The target was an S100 protein from the elephant shark, Callorhinchus milii, a member of a family of small calcium-binding proteins. Its site was a largely nonpolar surface formed by helices and a connecting loop, with charged residues around the rim. The starting design, a 94-residue minibinder, laid a three-stranded sheet across it. All structures and outcomes described here were computed, and none was measured.

Target sequence: MPSDLENAMLSLMAIFHKYSEKEGSKGSLSNSELKDLFKGELGCFLKNQKDEKAVDKIMADLDHNGDGTVDFQEFAILVISLTIACHEQFQKS

Starting binder sequence: SNLKKKFLNKLKFPLYLIGILKGVSIEKFESKSRRIKAELRRRFPDFDEDDNLRIVGVLADFRKRTFTVPVFIAHDDDELAERYERIIRKILNQ

The predicted pose of the binder on its target:
């Protein structure tokens, strides 16, 4: 049986797949898929997740190849960075 | 679960993801961080970098020693957060 931590890791992978398989390349997130993911999955932690111009800017920052996509490594870095930023608020309070 | 609710209740401010530096050296990361802090301190008397700014550095390429650096604002005032965002984006794009 996977532990709670292992389940969190599996959920992270499953969520990436859920959104990356909607269109185009199954192994990466398009701009529209990233917008959907932000709206559907990060509403409690991020306030600007519904601002499409803000997501466009983030996509431009993440688009390493210039092909309009975000791979799993970049997604994972973003999620962990957000977790770190949230955890800092917990420690100060 | 109760622990998850405890964490949610302890979130002081919602986060805004402002931008991400990619492929930057530690020196460029530190330089951008100092410039962001200095400019926000200069313009906004109530700016508190420890509460309002979250700059996260992740070593993304071990061989090249390059970092991915997401930058967040933690603030409950949308208008002020937007003013911080404009300044941060300008510095990140330089």
């Amino acid at each position: 049986m996977p532990s709670d931590l292992e389940n969190a890791m599996l959920s992270l992978m499953a969520i990436f797949h859920k959104y990356s398989e909607k269109e185009g390349s199954k192994g990466s997130l398009s701009n529209s898929e990233l917008k959907d993911l932000f709206k559907g999955e990060l509403g409690c932690f991020l306030k600007n997740q519904k601002d499409e111009k803000a997501v466009d800017k983030i996509m431009a920052d993440l688009d390493h190849n210039g092909d309009g996509t975000v791979d799993f490594q970049e997604f994972a870095i973003l999620v962990i960075s957000l977790t770190i930023a949230c955890h800092e608020q917990f420690q100060k309070s | 679960s109760n622990l998850k609710k405890k964490f949610l209740n302890k979130l002081k401010f919602p986060l805004y993801l402002i931008g991400i530096l990619k492929g930057v050296s530690i020196e460029k990361f530190e330089s951008k961080s100092r410039r962001i802090k200095a400019e926000l301190r200069r313009r906004f008397p109530d700016f508190d970098e420890d509460d309002n700014l979250r700059i996260v550095g992740v070593l993304a390429d071990f061989r090249k020693r390059t970092f991915t650096v997401p930058v967040f604002i933690a603030h409950d005032d949308d208008e002020l957060a937007e003013r911080y965002e404009r300044i941060i984006r300008k510095i990140l794009n330089q």

Each variant carried one or more swaps in the binder and was compared with the baseline, the best design up to that point.

According to the prediction, Phe72 to Trp made the binder much worse at holding the target. From the third strand, both rings lay against the target's Leu46, Ser81, Leu82 and Ala85. The unchanged contacts did not explain the loss, though the larger indole may have fitted this hollow poorly.

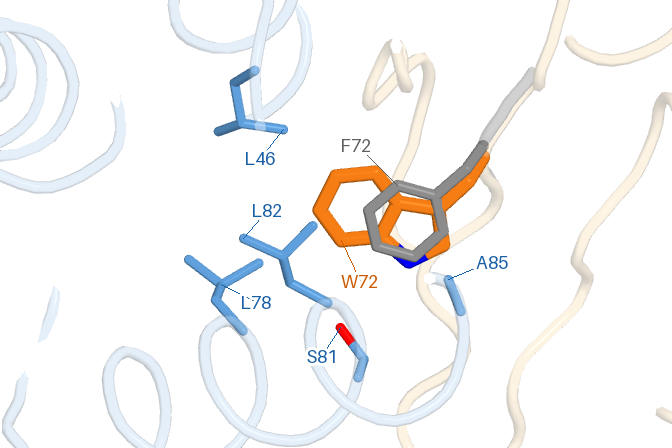
Phe72 to Trp near the target's Leu46, Ser81, Leu82 and Ala85, with the old side chain gray, the new one orange and target residues blue. In every panel, a dashed line is a polar contact in that particular model; some don't hold up in repeat predictions, and the text doesn't count them.

With Arg54 to Lys and Arg89 to Tyr, predicted binding diminished. On the second strand, lysine kept the salt bridge to the target's Glu88 but no longer lay along that side chain. On the third helix, tyrosine gave up a salt bridge to the target's Asp61 and leaned on its Lys57. Either swap could have been responsible.

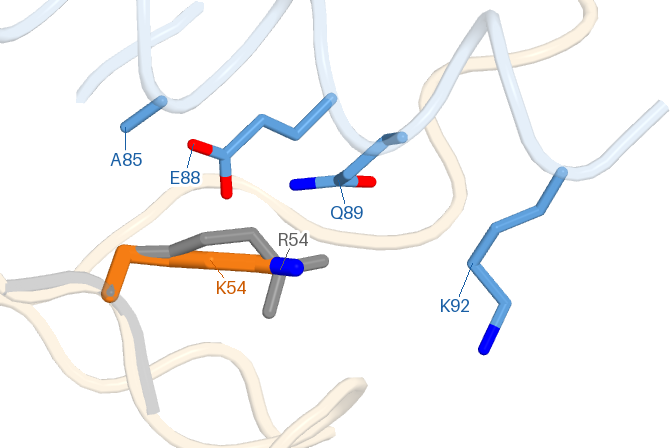
Arg54 to Lys near the target's Ala85, Glu88 and Lys92.

Leu17 to Met with Lys22 to Tyr likely gave a much poorer binder than the baseline. Both sat on the first strand. Methionine still reached the target's Ile58 and Leu78, but lost its Phe38 and a backbone hydrogen bond to its Asn48. Tyrosine touched the target's His64, giving up lysine's salt bridge to Glu74 and hydrogen bond to the Leu62 backbone. The strand appeared to loosen at both positions.

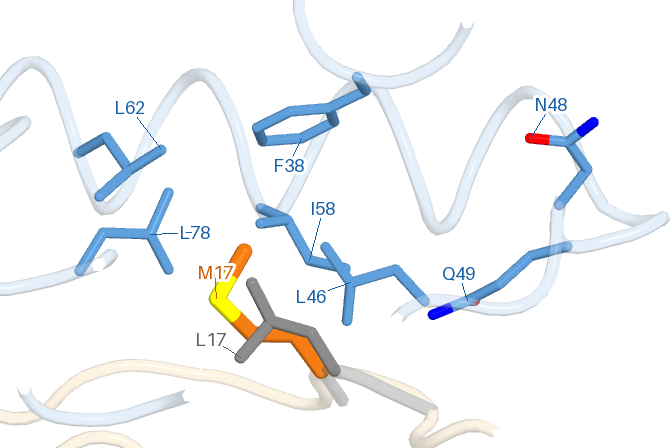
Leu17 to Met near the target's Phe38, Asn48, Ile58 and Leu78.

The prediction for Leu15 to Ala was a weaker hold on the target. This first-strand residue kept its backbone hydrogen bonds to the target's Phe45 and Lys47, but a methyl group could not reach Leu82, Ala85 and Cys86 there as leucine had. That nonpolar contact probably mattered in its own right.

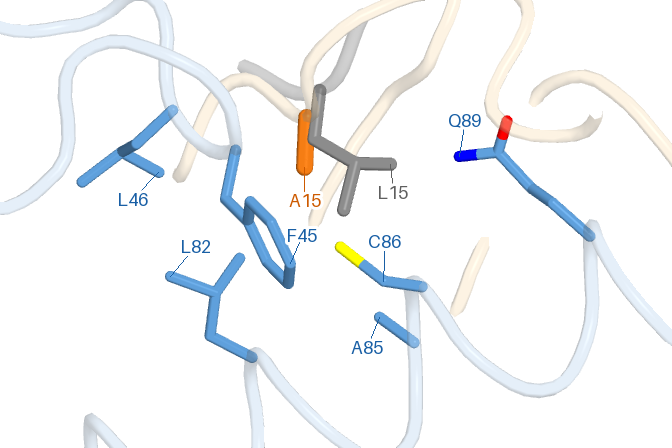
Leu15 to Ala near the target's Phe45, Leu82, Ala85 and Cys86.

Pairing Arg54 to Gln with Phe72 to Trp reduced predicted binding. Neutral glutamine avoided the like charge of the target's Lys92 but forfeited the salt bridge to its Glu88. Tryptophan this time added a hydrogen bond to the target's Ser81. The drop was smaller than with tryptophan alone, so it could not be pinned on glutamine.

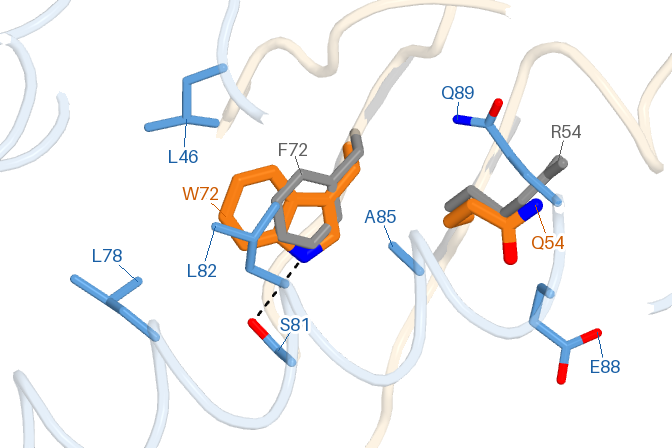
Phe72 to Trp and Arg54 to Gln near the target's Ser81, Leu82, Ala85 and Glu88.

Ser31 to Glu with Thr68 to Ala was expected to bind far less well than the baseline. Position 31, on the second helix, had no stable contact in either form. On the third strand, alanine only grazed the target's Ile77, which threonine had covered, and the binder's Val58 lost hold of it too. Uncovering Ile77 was a plausible cause, though the glutamate was not tested separately.

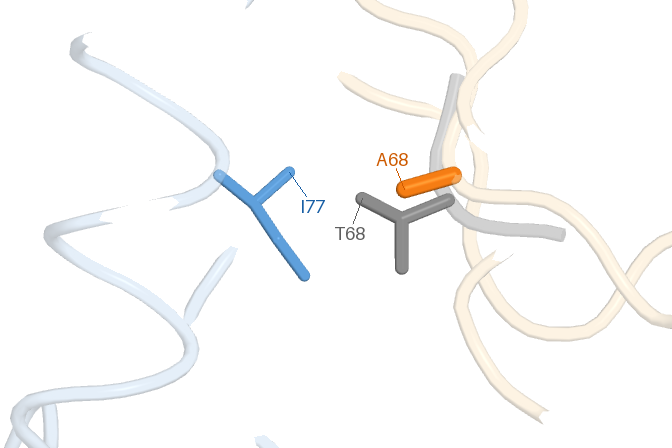
Thr68 to Ala near the target's Ile77.

According to the prediction, Lys12 to Pro with Pro70 to His made the binder better at holding the target. On the third strand, proline had touched only the target's Ser81, whereas histidine hydrogen-bonded to it and also reached Ile77 and Leu78. Loop position 12 still only brushed the target's Gln89, but the binder's nearby Pro14 settled against its Cys44 and Phe45. A better-filled interface, a stiffer loop or both may have helped. Both swaps entered the baseline.

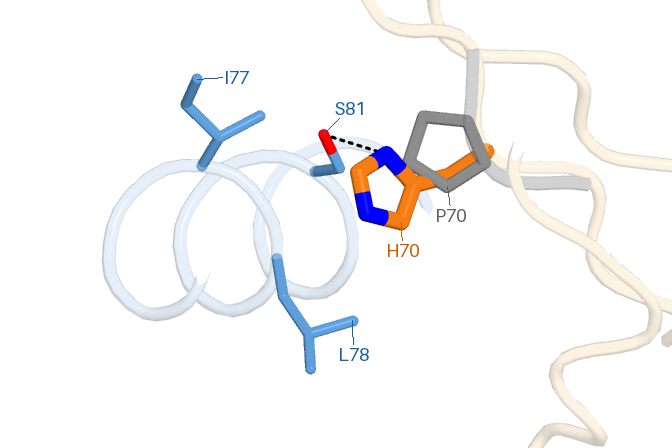
Pro70 to His near the target's Ile77, Leu78 and Ser81.

With Leu15 to Arg and Arg89 to Tyr, modelled binding fell. Arginine left the target's Ala85 and Cys86 for its Gln89 and lost the backbone bond to its Phe45, as might be expected of a charge in a nonpolar spot. Tyrosine again removed the salt bridge to the target's Asp61.

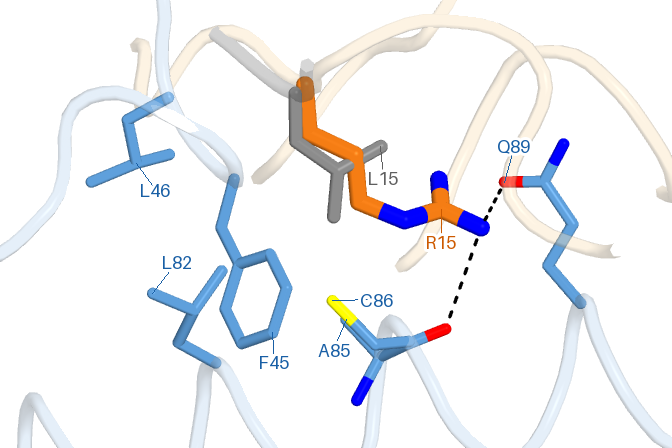
Leu15 to Arg near the target's Phe45, Ala85, Cys86 and Gln89.

Leu15 to Gln with Tyr16 to Glu likely made a poorer binder than the baseline. Glutamine kept the backbone pairing and hydrogen-bonded to the target's Gln89, but lost its Cys86 and brought a polar group near its Leu82 and Ala85. Next along the strand, glutamate touched the target's Lys47 without forming a salt bridge, and lacked tyrosine's contacts with its Asn48 and Ala54.

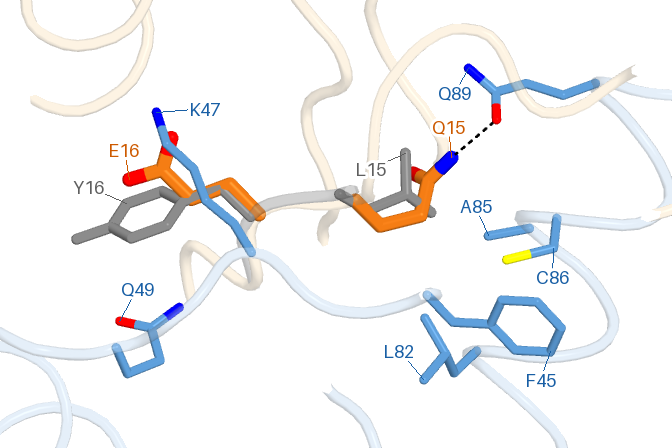
Leu15 to Gln and Tyr16 to Glu near the target's Lys47, Ala85, Cys86 and Gln89.

The prediction had Leu15 to Ala with Leu17 to Ile holding the target less well. Isoleucine added contacts with the target's Phe38, Leu46 and Leu78, but lost the backbone bond to its Asn48. Alanine again fell short of the target's Ala85 and Cys86, and the extra packing nearby apparently did not compensate.

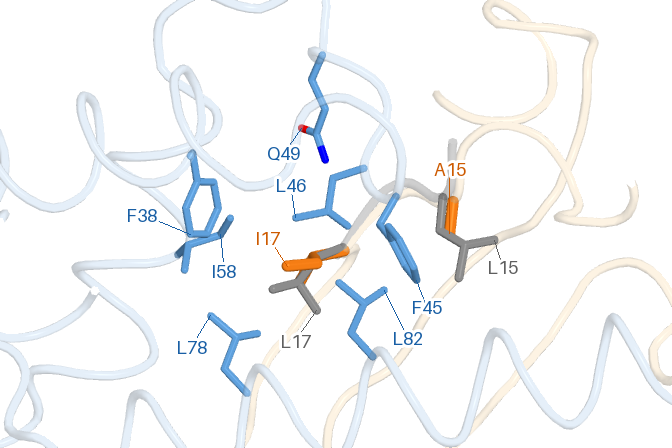
Leu15 to Ala and Leu17 to Ile near the target's Phe38, Leu46, Ile58 and Leu78.

With Phe13 to Ile, predicted binding was about preserved. Phenylalanine had made no lasting contact from this loop, while isoleucine gained a backbone hydrogen bond to the target's Gln89. The binder's Leu11 slipped off the target's Cys86, and its Pro14 off Cys44 and Phe45, perhaps cancelling the gain. The swap was not adopted in this variant.

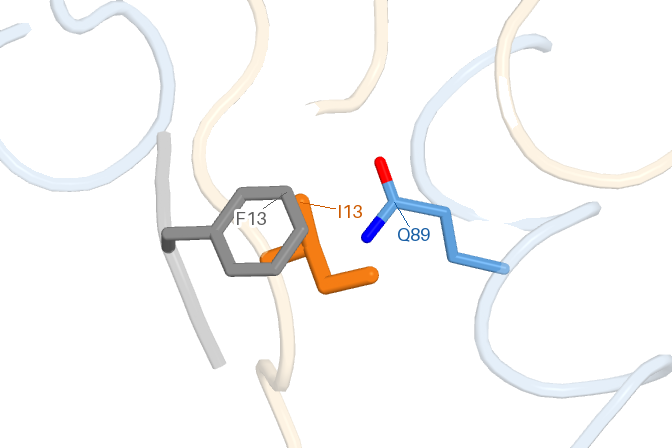
Phe13 to Ile near the target's Gln89.

Leu15 to Lys with Val58 to Ala was likely a far poorer binder than the baseline. Lysine moved to the target's Asn48, losing both the nonpolar contacts and the backbone pairing with its Phe45 and Lys47. On the second strand, alanine hardly reached the target's Ile77. Two separate anchors thus seemed to weaken together.

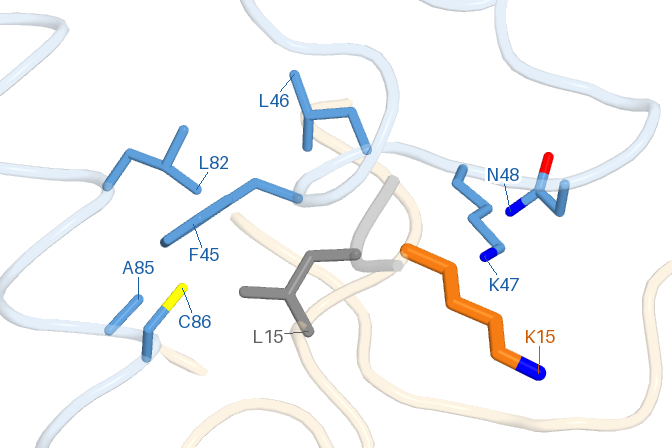
Leu15 to Lys near the target's Phe45, Lys47, Asn48 and Ala85.

According to the prediction, Phe72 to His made the binder worse at holding the target. The smaller, more polar ring hydrogen-bonded to the target's Ser81 but lost its Leu46, and the binder's Thr68 came off the target's Ile77. Histidine probably matched this mostly nonpolar hollow less well than phenylalanine.

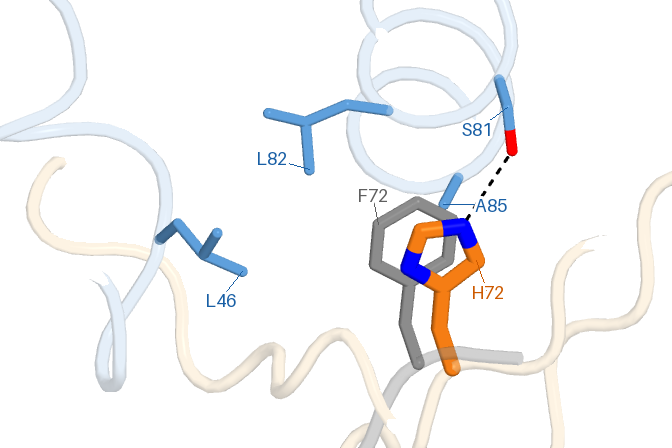
Phe72 to His near the target's Leu46, Ser81, Leu82 and Ala85.

Combining Asp50 to Gln with Phe72 to Tyr diminished computed binding. Loop position 50 kept its backbone bond to the target's Lys92 but lost a complementary negative charge. Tyrosine retained phenylalanine's contacts and added hydrogen bonds to the target's Ser81 and Leu82 backbone. The contacts did not account for the decline, although burying a hydroxyl can cost more than its bonds repay.

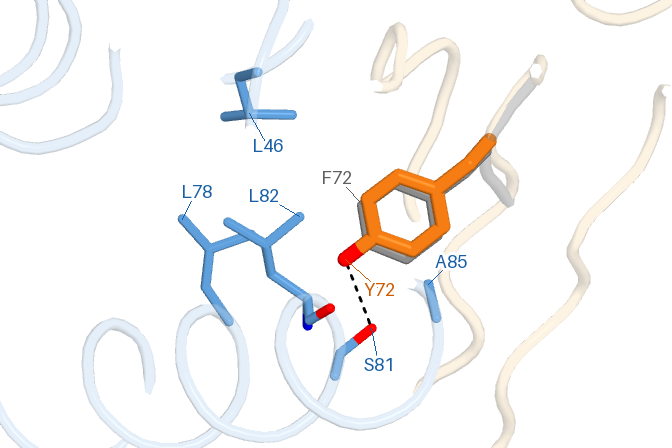
Phe72 to Tyr near the target's Leu46, Ser81, Leu82 and Ala85.

Phe13 to Ile with Ala74 to Ile likely gave a better binder than the baseline. On the third strand, Ile74 reached the target's Gln89, where alanine had made no stable contact. Ile13 now paired its backbone with the target's Cys44 and nestled against its Cys86 and Phe90, while the binder's Lys10 and Leu11 gained contacts with Phe90. Since Ile13 alone had changed little, the gain seemed to need Ile74, perhaps because it steered the loop into a better seat. Both swaps were carried forward.

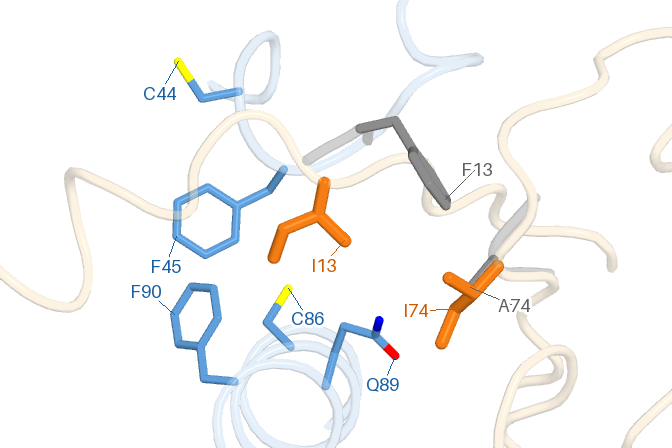
Phe13 to Ile and Ala74 to Ile near the target's Cys44, Cys86, Gln89 and Phe90.

Phe7 to Leu with Tyr16 to Arg was predicted to weaken the hold on the target. On the first helix, leucine still met the target's Phe90, though without an aromatic ring. Arginine replaced tyrosine's hydrogen bond to the target's Lys47 with a like charge beside it, so repulsion may have contributed.

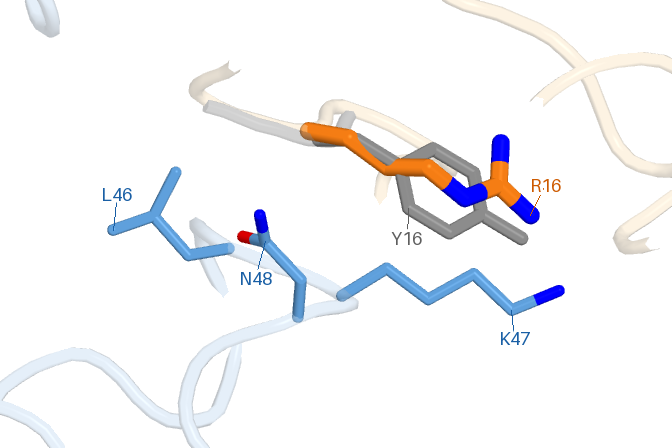
Tyr16 to Arg near the target's Lys47 and Asn48.

With Lys10 to Arg and Phe72 to Gln, predicted binding dropped sharply. Lys10, on the first helix, had hydrogen-bonded to the target's Phe90 backbone, and Phe72 had rested on its Ser81, Leu82 and Ala85. The variant could not be placed reliably, so its contacts were unknown. Earlier results at position 72 made glutamine the likelier cause, without clearing arginine.

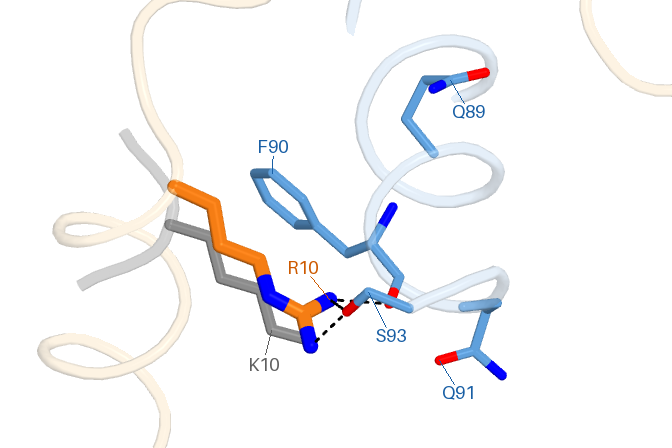
Lys10 to Arg near the target's Gln89, Phe90 and Ser93.

Lys22 to Ile was likely a poorer binder than the baseline. Isoleucine still touched the target's Leu62 but lost the hydrogen bond to its backbone, along with the His64 contact and Glu74 salt bridge. Together with the earlier tyrosine, this suggested that this edge of the site suited a long, positive side chain.

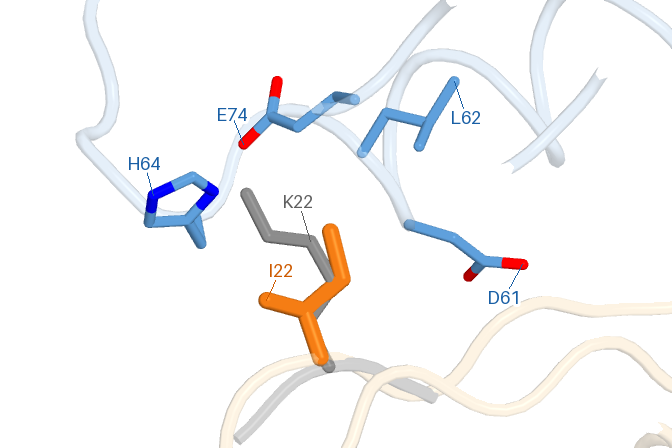
Lys22 to Ile near the target's Leu62, His64 and Glu74.

According to the prediction, His75 to Thr made the binder better at holding the target, and the swap was kept. In the loop after the third strand, both residues only skimmed the target's Lys47. Their contacts left the gain unexplained, though a change in the loop's shape was possible.

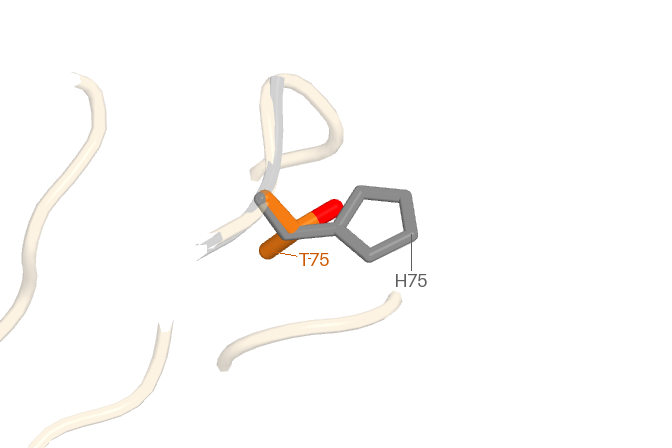
His75 to Thr, with no target residue close enough to be drawn.

That variant was the best overall, predicted to bind far better than the start through a confidently modelled interface. It carried Lys12 to Pro, Phe13 to Ile, Pro70 to His, Ala74 to Ile and His75 to Thr.

Final binder sequence: SNLKKKFLNKLPIPLYLIGILKGVSIEKFESKSRRIKAELRRRFPDFDEDDNLRIVGVLADFRKRTFTVHVFIITDDDELAERYERIIRKILNQ

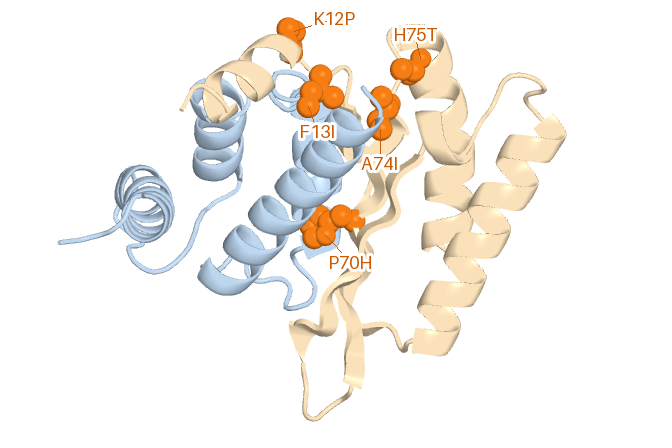
The whole final complex, with the target pale blue, the binder pale orange and side chains that differ from the start as orange spheres.

The predictions favored a nonpolar center, with the binder's Leu15 and Phe72 over the target's Leu82 and Ala85, and the first strand's backbone paired with the target's loop. Smaller or polar residues at binder position 15 fared worse, as did every variant replacing Phe72, even with added hydrogen bonds. Evidence from paired swaps also favored the binder's Leu17 by the target's Phe38 and Ile58, and its Val58, Thr68 and His70 around the target's Ile77, with histidine bonding to Ser81. The binder's Ile13 and Ile74 worked as a nonpolar pair near the target's Cys86, Gln89 and Phe90, and the best design also kept Pro12 and Thr75 in the adjoining loops.

At the rim, the predictions favored the binder's Lys22 opposite the target's Glu74 and, less certainly, its Arg54 opposite Glu88, Arg89 opposite Asp61 and Tyr16 against Lys47. They argued against charge in the nonpolar center, alanine over the target's Ile77, a positive residue beside its Lys47, and giving up a rim salt bridge for nonpolar contact alone.